# Minibinder substitutions against a TetR family regulator

The target is a TetR family transcriptional regulator from Actinomycetes.

Target sequence: MAKDGSEVTGATGATGGRRAPAGAAVLREEKTEAIRAAVFEELAAVGFARMSIEGIAKRAGVGKTAVYRRWRSKLHLVLDVVSAVAAEGLPSPDTGSLRGDIRMLLEVAARALRHPMAAQIIPDLLAEAARSPEIAEALRTALLDSQQGVAAAMVARAVERGELRPGVDARLALDLMTGPLYWRLLVVRDELPKGYLDELALAVASALEA

Starting binder sequence: MKDVKERLDKLNEKAQKSGNEEAKQRVKEIYELLEKSEKKPPRFFPKKIYLRNVMLIRAEEIYFILDAS

Backbone model:
């Protein structure tokens, strides 16, 4: 289920004599999408410290007043974008086995972390989180809310199939799947060895089965 | 999306040879999603990642179905 998180303030604009009919609501959502995309692109290009409302407005093709009217600062824009990412969610695999589900989640996580834009944005925001409690909380919420649900569904299906004992902690499952990938791809920054994701999936499944 | 298409093409060949109609229909649905995403690519990067992940996961589920039969 994809959510764009755009219902915040689309009706409050004074620009262009906007009204509340269905057509106006669609245009407000399109502008919100453009602004969010521009924030993501600007973050990837220059990082949080150097991004500006002016740069975002230019990239989005909107007036800077329209941006300021809806978001008081670049911090609030980043918080909105992080929330929008969390609302997109993560598809939940159902391959018929715990190891298969883990392997798919590792695959999609590795692909996301290898993406050049994500590889620029994630470390930058983690560094900003050390200095901004608001960014830290937004990142924590984004990681936990969407990813925890997928991990919980995976564990529940594995318990139903008799692969896991009842009571296995889905938080631990998520930690075991994501921690090694963050370490390898964002800290060490090496290519994954051939077969690494298969071996990791086995290791994670074995740890949860213990 | 190029790696998704390559994976999907190989999967389609396997599904056609199998005669499994559910697998064939699921492959067709993934092709339709890929086509739509290429014609109207989302500008918001996380939506693009989400769509790629959906296609990859659905494709792997079909391999499971074909291998289990």
């Amino acid at each position: 289920m994809a959510k764009d998180g755009s219902e915040v303030t689309g009706a409050t604009g004074a620009t262009g004599g906007r009204r509340a009919p269905a057509g106006a609501a669609v245009l407000r959502e399109e502008k919100t999408e453009a602004i969010r995309a521009a924030v993501f692109e600007e973050l990837a290009a220059v990082g949080f410290a150097r991004m500006s409302i002016e740069g975002i407005a230019k990239r989005a093709g909107v007036g800077k007043t329209a941006v300021y009217r809806r978001w008081r600062s670049k911090l609030h824009l980043v918080l909105d974008v992080v929330s929008a990412v969390a609302a997109e969610g993560l598809p939940s695999p159902d391959t018929g086995s715990l190891r298969g589900d883990i392997r798919m989640l590792l695959e999609v996580a590795a692909r996301a972390l290898r993406h050049p834009m994500a590889a620029q944005i994630i470390p930058d925001l983690l560094a900003e989180a050390a200095r901004s409690p608001e960014i830290a909380e937004a990142l924590r919420t984004a990681l936990l809310d969407s990813q925890q649900g997928v991990a919980a569904a995976m564990v529940a299906r594995a318990v139903e199939r008799g692969e896991l004992r009842p009571g296995v902690d889905a938080r631990l499952a998520l930690d075991l799947m994501t921690g090694p990938l963050y370490w390898r791809l964002l800290v060490v920054r090496d290519e994954l060895p051939k077969g690494y994701l298969d071996e990791l999936a086995l290791a994670v499944a074995s740890a949860l089965e213990a | 999306m190029k790696d998704v298409k390559e994976r999907l093409d190989k999967l389609n060949e396997k599904a056609q040879k199998s005669g499994n109609e559910e697998a064939k229909q699921r492959v067709k649905e993934i092709y339709e999603l890929l086509e739509k995403s290429e014609k109207k690519p989302p500008r918001f990067f996380p939506k693009k990642i989400y769509l790629r992940n959906v296609m990859l996961i659905r494709a792997e589920e079909i391999y499971f179905i074909l291998d289990a039969s």

All structures and effects here are computational: a prediction, not an assay, decides each outcome.

## Design 1: I49H, Y50V

In the starting binder, the first baseline, both positions lie in helix 3. I49 grazes target A112, and Y50 rests against target loop residues G89, L90 and P91 and the adjoining E88. With I49H and Y50V, predicted affinity falls sharply. No reliable pose emerges, so the new contacts are unknown. Valine may be too short to reach the loop, and histidine too polar for its spot.

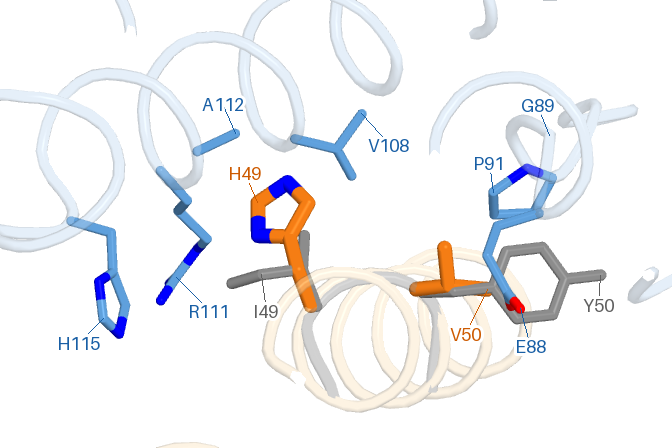
Y50V and I49H overlaid on the earlier pose near target E88, P91 and A112, with old side chains gray, new ones orange and target residues blue. Dashes in these pictures mark polar contacts in a single prediction; some don't hold up in repeat predictions, and the text doesn't count them.

## Design 2: F45I, I57T, E61S

Along helix 3, F45 contacts target F40, H115 and M117, I57 sits against target P91, P93 and V108, and E61 hydrogen-bonds to the backbone of target D94. Once F45I, I57T and E61S are in the sequence, expected affinity is much lower. The binder cannot be placed with confidence. All three side chains shrink, plausibly weakening several anchors at once.

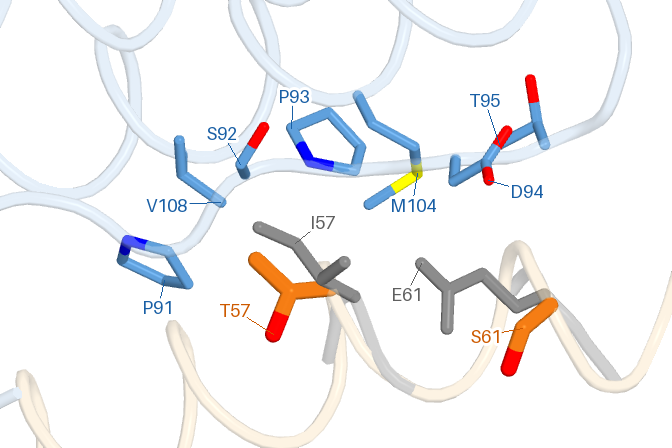
I57T and E61S overlaid on the earlier pose near target P91, P93, D94 and V108.

## Design 3: R43S, F45N

Binder loop residue R43 touches target A37, forms a salt bridge with target E41 and hydrogen-bonds to the backbone of target R59. F45 lies against target F40. Variant R43S/F45N is modelled as a weaker binder. Its pose is uncertain, but serine lacks arginine's reach and charge, and polar asparagine probably suits the largely hydrophobic F40 patch poorly.

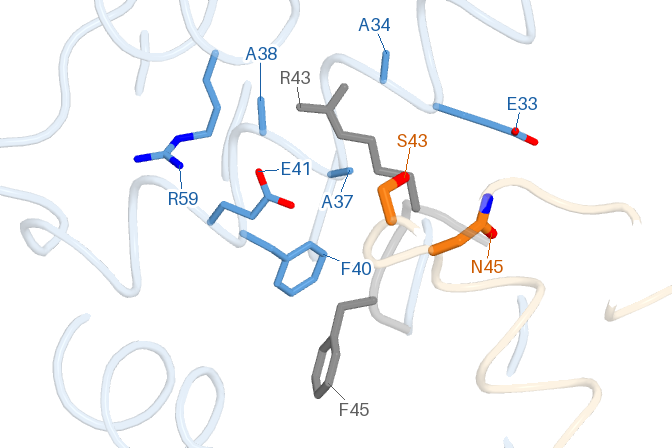
R43S and F45N near target A37, F40, E41 and R59.

## Design 4: R7Y, F45K

R7, in helix 1, sits near the like-charged target R111, while F45 covers target F40, H115 and M117. Checked in silico, R7Y with F45K looks like a downgrade. No dependable pose results. Any relief from charge repulsion may be outweighed by putting a charged lysine on a hydrophobic patch.

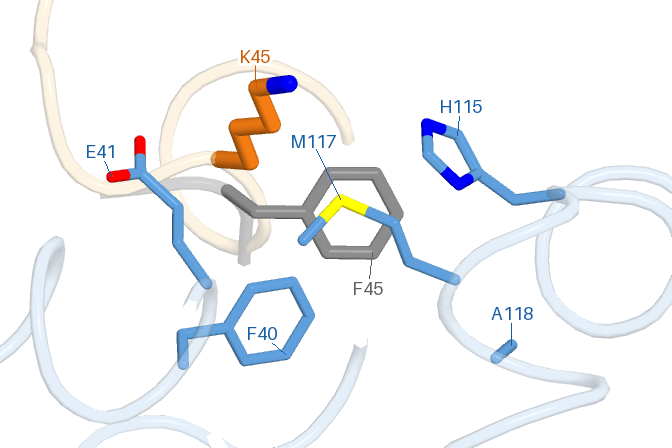
F45K near target F40, H115 and M117.

## Design 5: D3V, F44K, F45V

Near the binder's N-terminus, D3 forms a salt bridge with target R111. Loop residue F44 nestles among target E33, R36, F40, V81 and A84, sharing F40 with F45. With D3V, F44K and F45V, computed affinity drops steeply. The binding mode is unresolved. Losing two adjacent aromatic rings is a likely cause, though the salt bridge goes too.

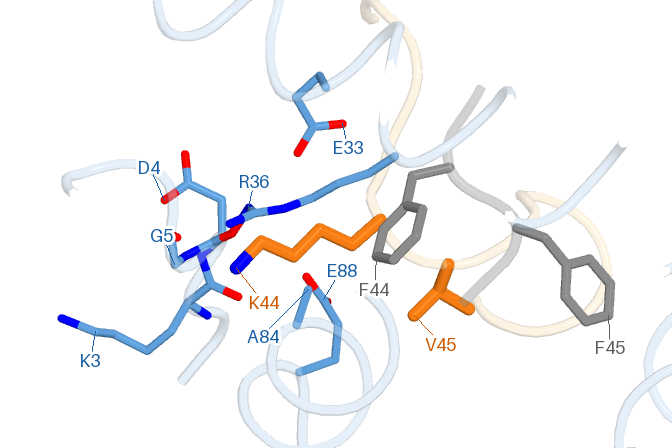
F44K and F45V overlaid on the earlier pose near target E33, R36 and A84.

## Design 6: D3A, F45L

The baseline again offers the D3 salt bridge to target R111 and the F45 ring against target F40. Once D3A and F45L are in, predicted affinity is far lower. There is no trustworthy pose. Leucine keeps the hydrophobicity, so the flat ring itself may matter. However, every F45 substitution so far comes with another change, and the starting sequence remains the baseline.

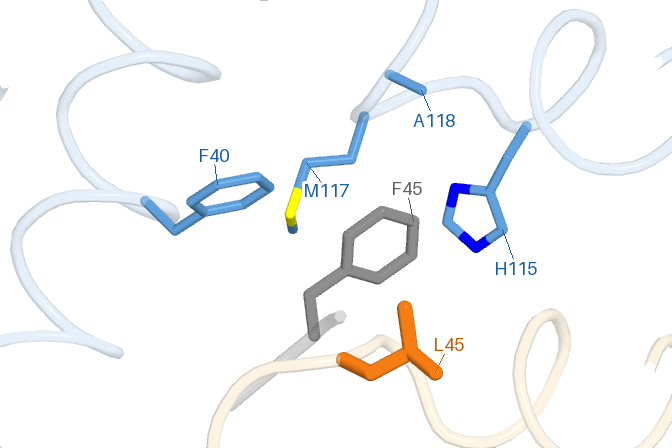
F45L overlaid on the earlier pose near target F40, H115 and M117.

## Design 7: N53S, E60A

In helix 3, N53 touches target P91 and V108, and E60 touches target M104. Variant N53S/E60A is predicted to be an improved binder and becomes the baseline. S53 and A60 keep the same partners. Elsewhere, R7 gains a salt bridge to target E107, I49 settles against target A112, and R52 contacts target R111. Smaller side chains may let the helix seat better on this nonpolar surface, and alanine removes a charge beside the methionine.

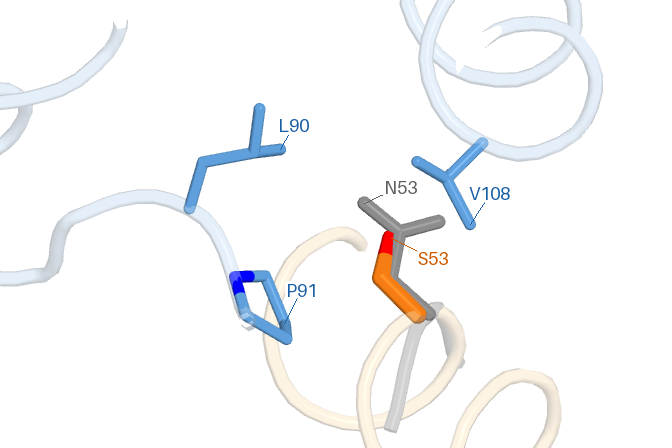
N53S near target L90, P91 and V108.

## Design 8: I49F, Y50K

In this baseline, I49 contacts target A112 and H115, and Y50 contacts target E88, G89 and P91. Checked in silico, I49F with Y50K looks like a major upgrade, and both carry forward. F49 spreads across target V108, R111 and A112, while K50 hydrogen-bonds to the backbone of target E88. The ring probably covers the target helix more fully, and lysine offers a long, flexible donor near an acidic residue, though their contributions cannot be separated.

Binder F64 also gains target G100. The D3 and R7 salt bridges and the R52 contact disappear, which suggests they are dispensable here.

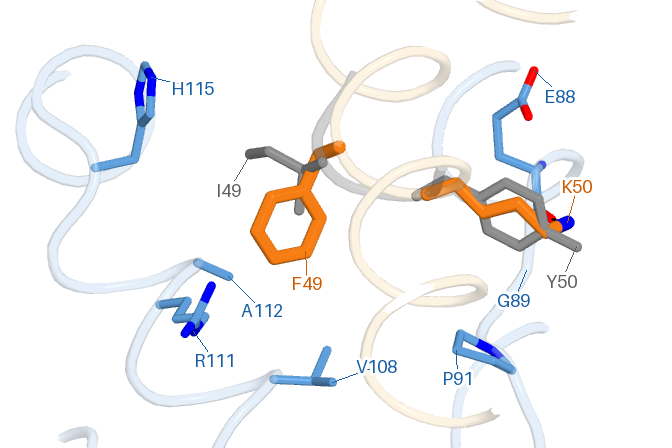
Y50K and I49F near target E88, V108, R111 and A112.

## Design 9: R43W, K47R, F49I

R43 engages target E33, A37, E41 and R59. In helix 3, K47 lies against target E88, and F49 against target V108, R111 and A112. With R43W, K47R and F49I, modelled affinity falls a long way. W43 touches only target E33, I49 only target H115, and F44 loses target E33 and A37. R47 forms salt bridges with target E33 and E88, but these apparently cannot offset the lost R43 network and F49 packing.

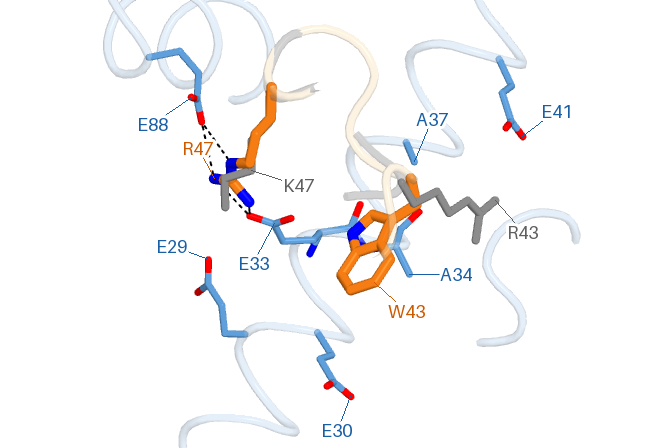
R43W and K47R near target E33, A37, E41 and E88.

## Design 10: S53F, E61R

S53 fits against target P91 and V108, while E61 contacts target D94 and T95 and hydrogen-bonds to the D94 backbone. Once S53F and E61R are in the sequence, expected affinity is much lower. No convincing pose is found. Phenylalanine probably overfills a space that accepts serine or asparagine, and arginine may be unable to reproduce glutamate's backbone bond.

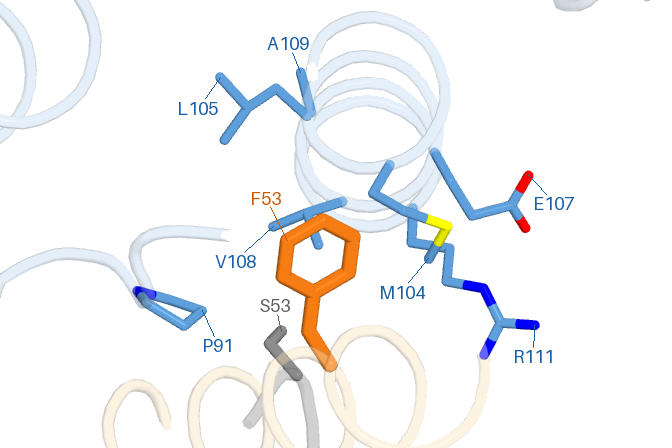
S53F overlaid on the earlier pose near target P91, V108 and R111.

## Design 11: S37L, V54T, F64H

Binder S37, in helix 2, has no persistent target contact. In helix 3, V54 touches target P91, and F64 touches target T95 and G100. Variant S37L/V54T/F64H is computed to be a stronger binder and becomes the baseline. L37 stays off the interface, and T54 only brushes P91. H64 lies against target T95 and G96 and hydrogen-bonds to the T95 backbone. A polar ring plausibly suits this loop's exposed backbone, although no variant tests F64H alone.

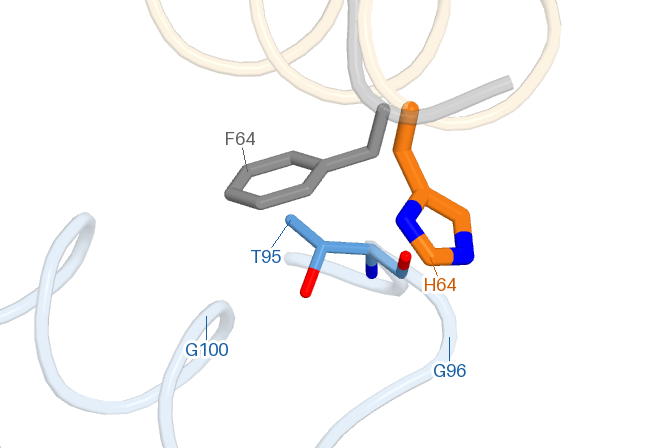
F64H near target T95, G96 and G100.

## Design 12: K14R, R43K

K14, in helix 1, makes no lasting target contact, whereas R43 engages target A37, E41 and R59. Checked in silico, K14R with R43K looks like a wash, so the baseline stands. R14 remains uninvolved, and K43 only skims target E33 and A37. K50 gains target G89, while F44 loses target A37. Losing the arginine's bonds costs surprisingly little, perhaps because lysine keeps a positive charge near target E33 and E41.

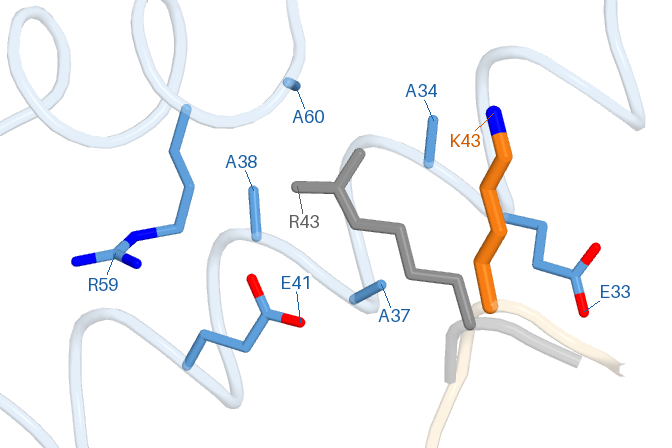
R43K near target E33, A37, E41 and R59.

## Design 13: D9E, R43K, I62T

D9 in helix 1 and I62 in helix 3 have no regular target partners, while R43 pairs with target E41. With D9E, R43K and I62T, predicted affinity stays about where it is, and none is kept. E9 and T62 remain off the interface, and K43 lightly touches target E33, A37 and E41. This again suggests that the specific R43 bonds are not essential.

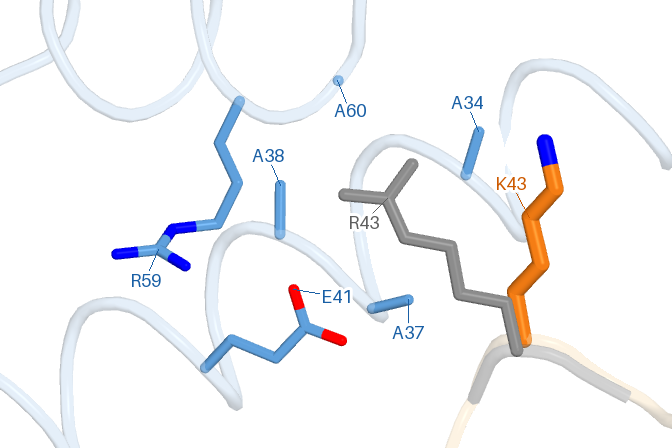
R43K near target A37, E41 and R59.

## Design 14: K40N, K48L

Binder loop residue K40 grazes target E30, and K48 in helix 3 has no stable target contact. Once K40N and K48L are in, expected affinity is essentially unchanged, as is the baseline. Neither new residue holds a target contact, although F45 picks up target M117. Both positions seem too peripheral to matter much.

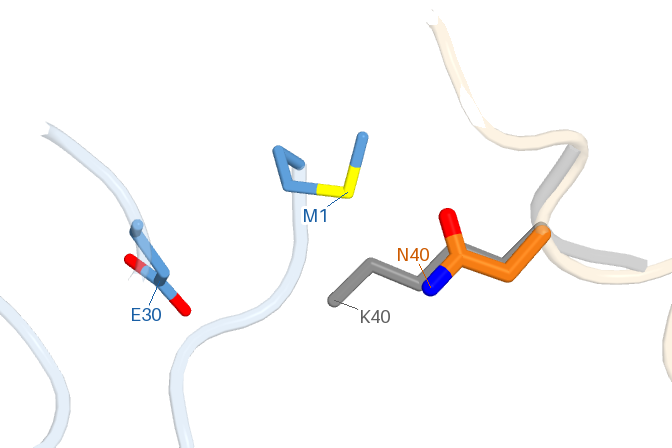
K40N near target M1 and E30.

## Design 15: F49L, L56F

In helix 3, F49 spans target V108, R111 and A112, and L56 touches target M104 and R111. Variant F49L/L56F is modelled as a weaker binder and is not kept. L49 retains only target A112. F56 adds target E107 and F45 gains target M117, but I57 loses target M104. Leucine probably covers too little at position 49, and the bulkier F56 may crowd I57.

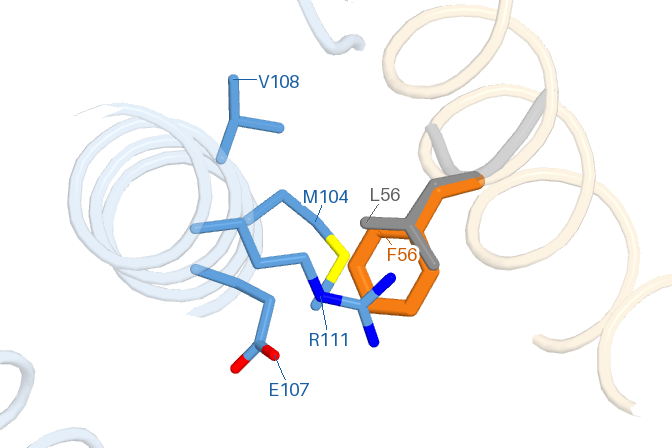
L56F near target M104, E107 and R111.

## What the target favors

The best design overall is design 11, carrying S37L, I49F, Y50K, N53S, V54T, E60A and F64H. It is predicted to bind far better than the start, with a confidently modelled interface.

Final binder sequence: MKDVKERLDKLNEKAQKSGNEEAKQRVKEIYELLEKLEKKPPRFFPKKFKLRSTMLIRAAEIYHILDAS

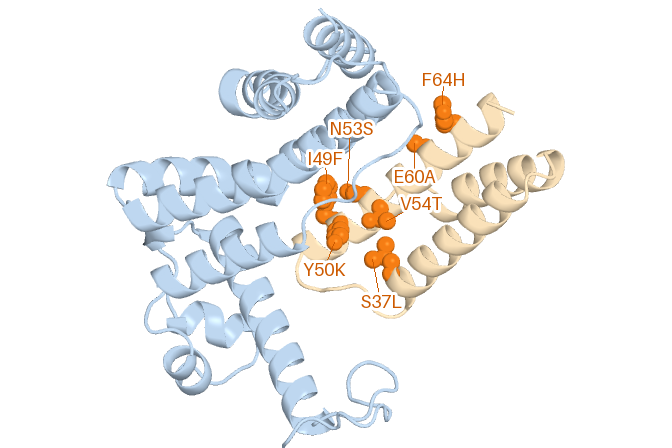
The final complex, with the target pale blue, the binder pale orange and side chains that differ from the start as orange spheres.

The predictions favor an interface carried by binder helix 3 and the loop before it. Most evidence comes from combined substitutions, so preferences at single positions are inferences. Aromatic rings are favored at binder positions 44 and 45, around target F40, and at 49, over target V108, R111 and A112. Small residues suit 53 and 60, while aliphatic L56 and I57 cover target M104 and its surroundings.

Along target residues 88 to 96, the models favor side chains that hydrogen-bond to backbone, as binder K50, E61 and H64 do. Binder position 43 accepts arginine or lysine, while 9, 14, 40, 48 and 62 tolerate the changes tried. The predictions argue against replacing the three phenylalanines, adding bulk at 53 or possibly 56, losing the positive charge at 43, and giving up hydrophobic packing for extra salt bridges.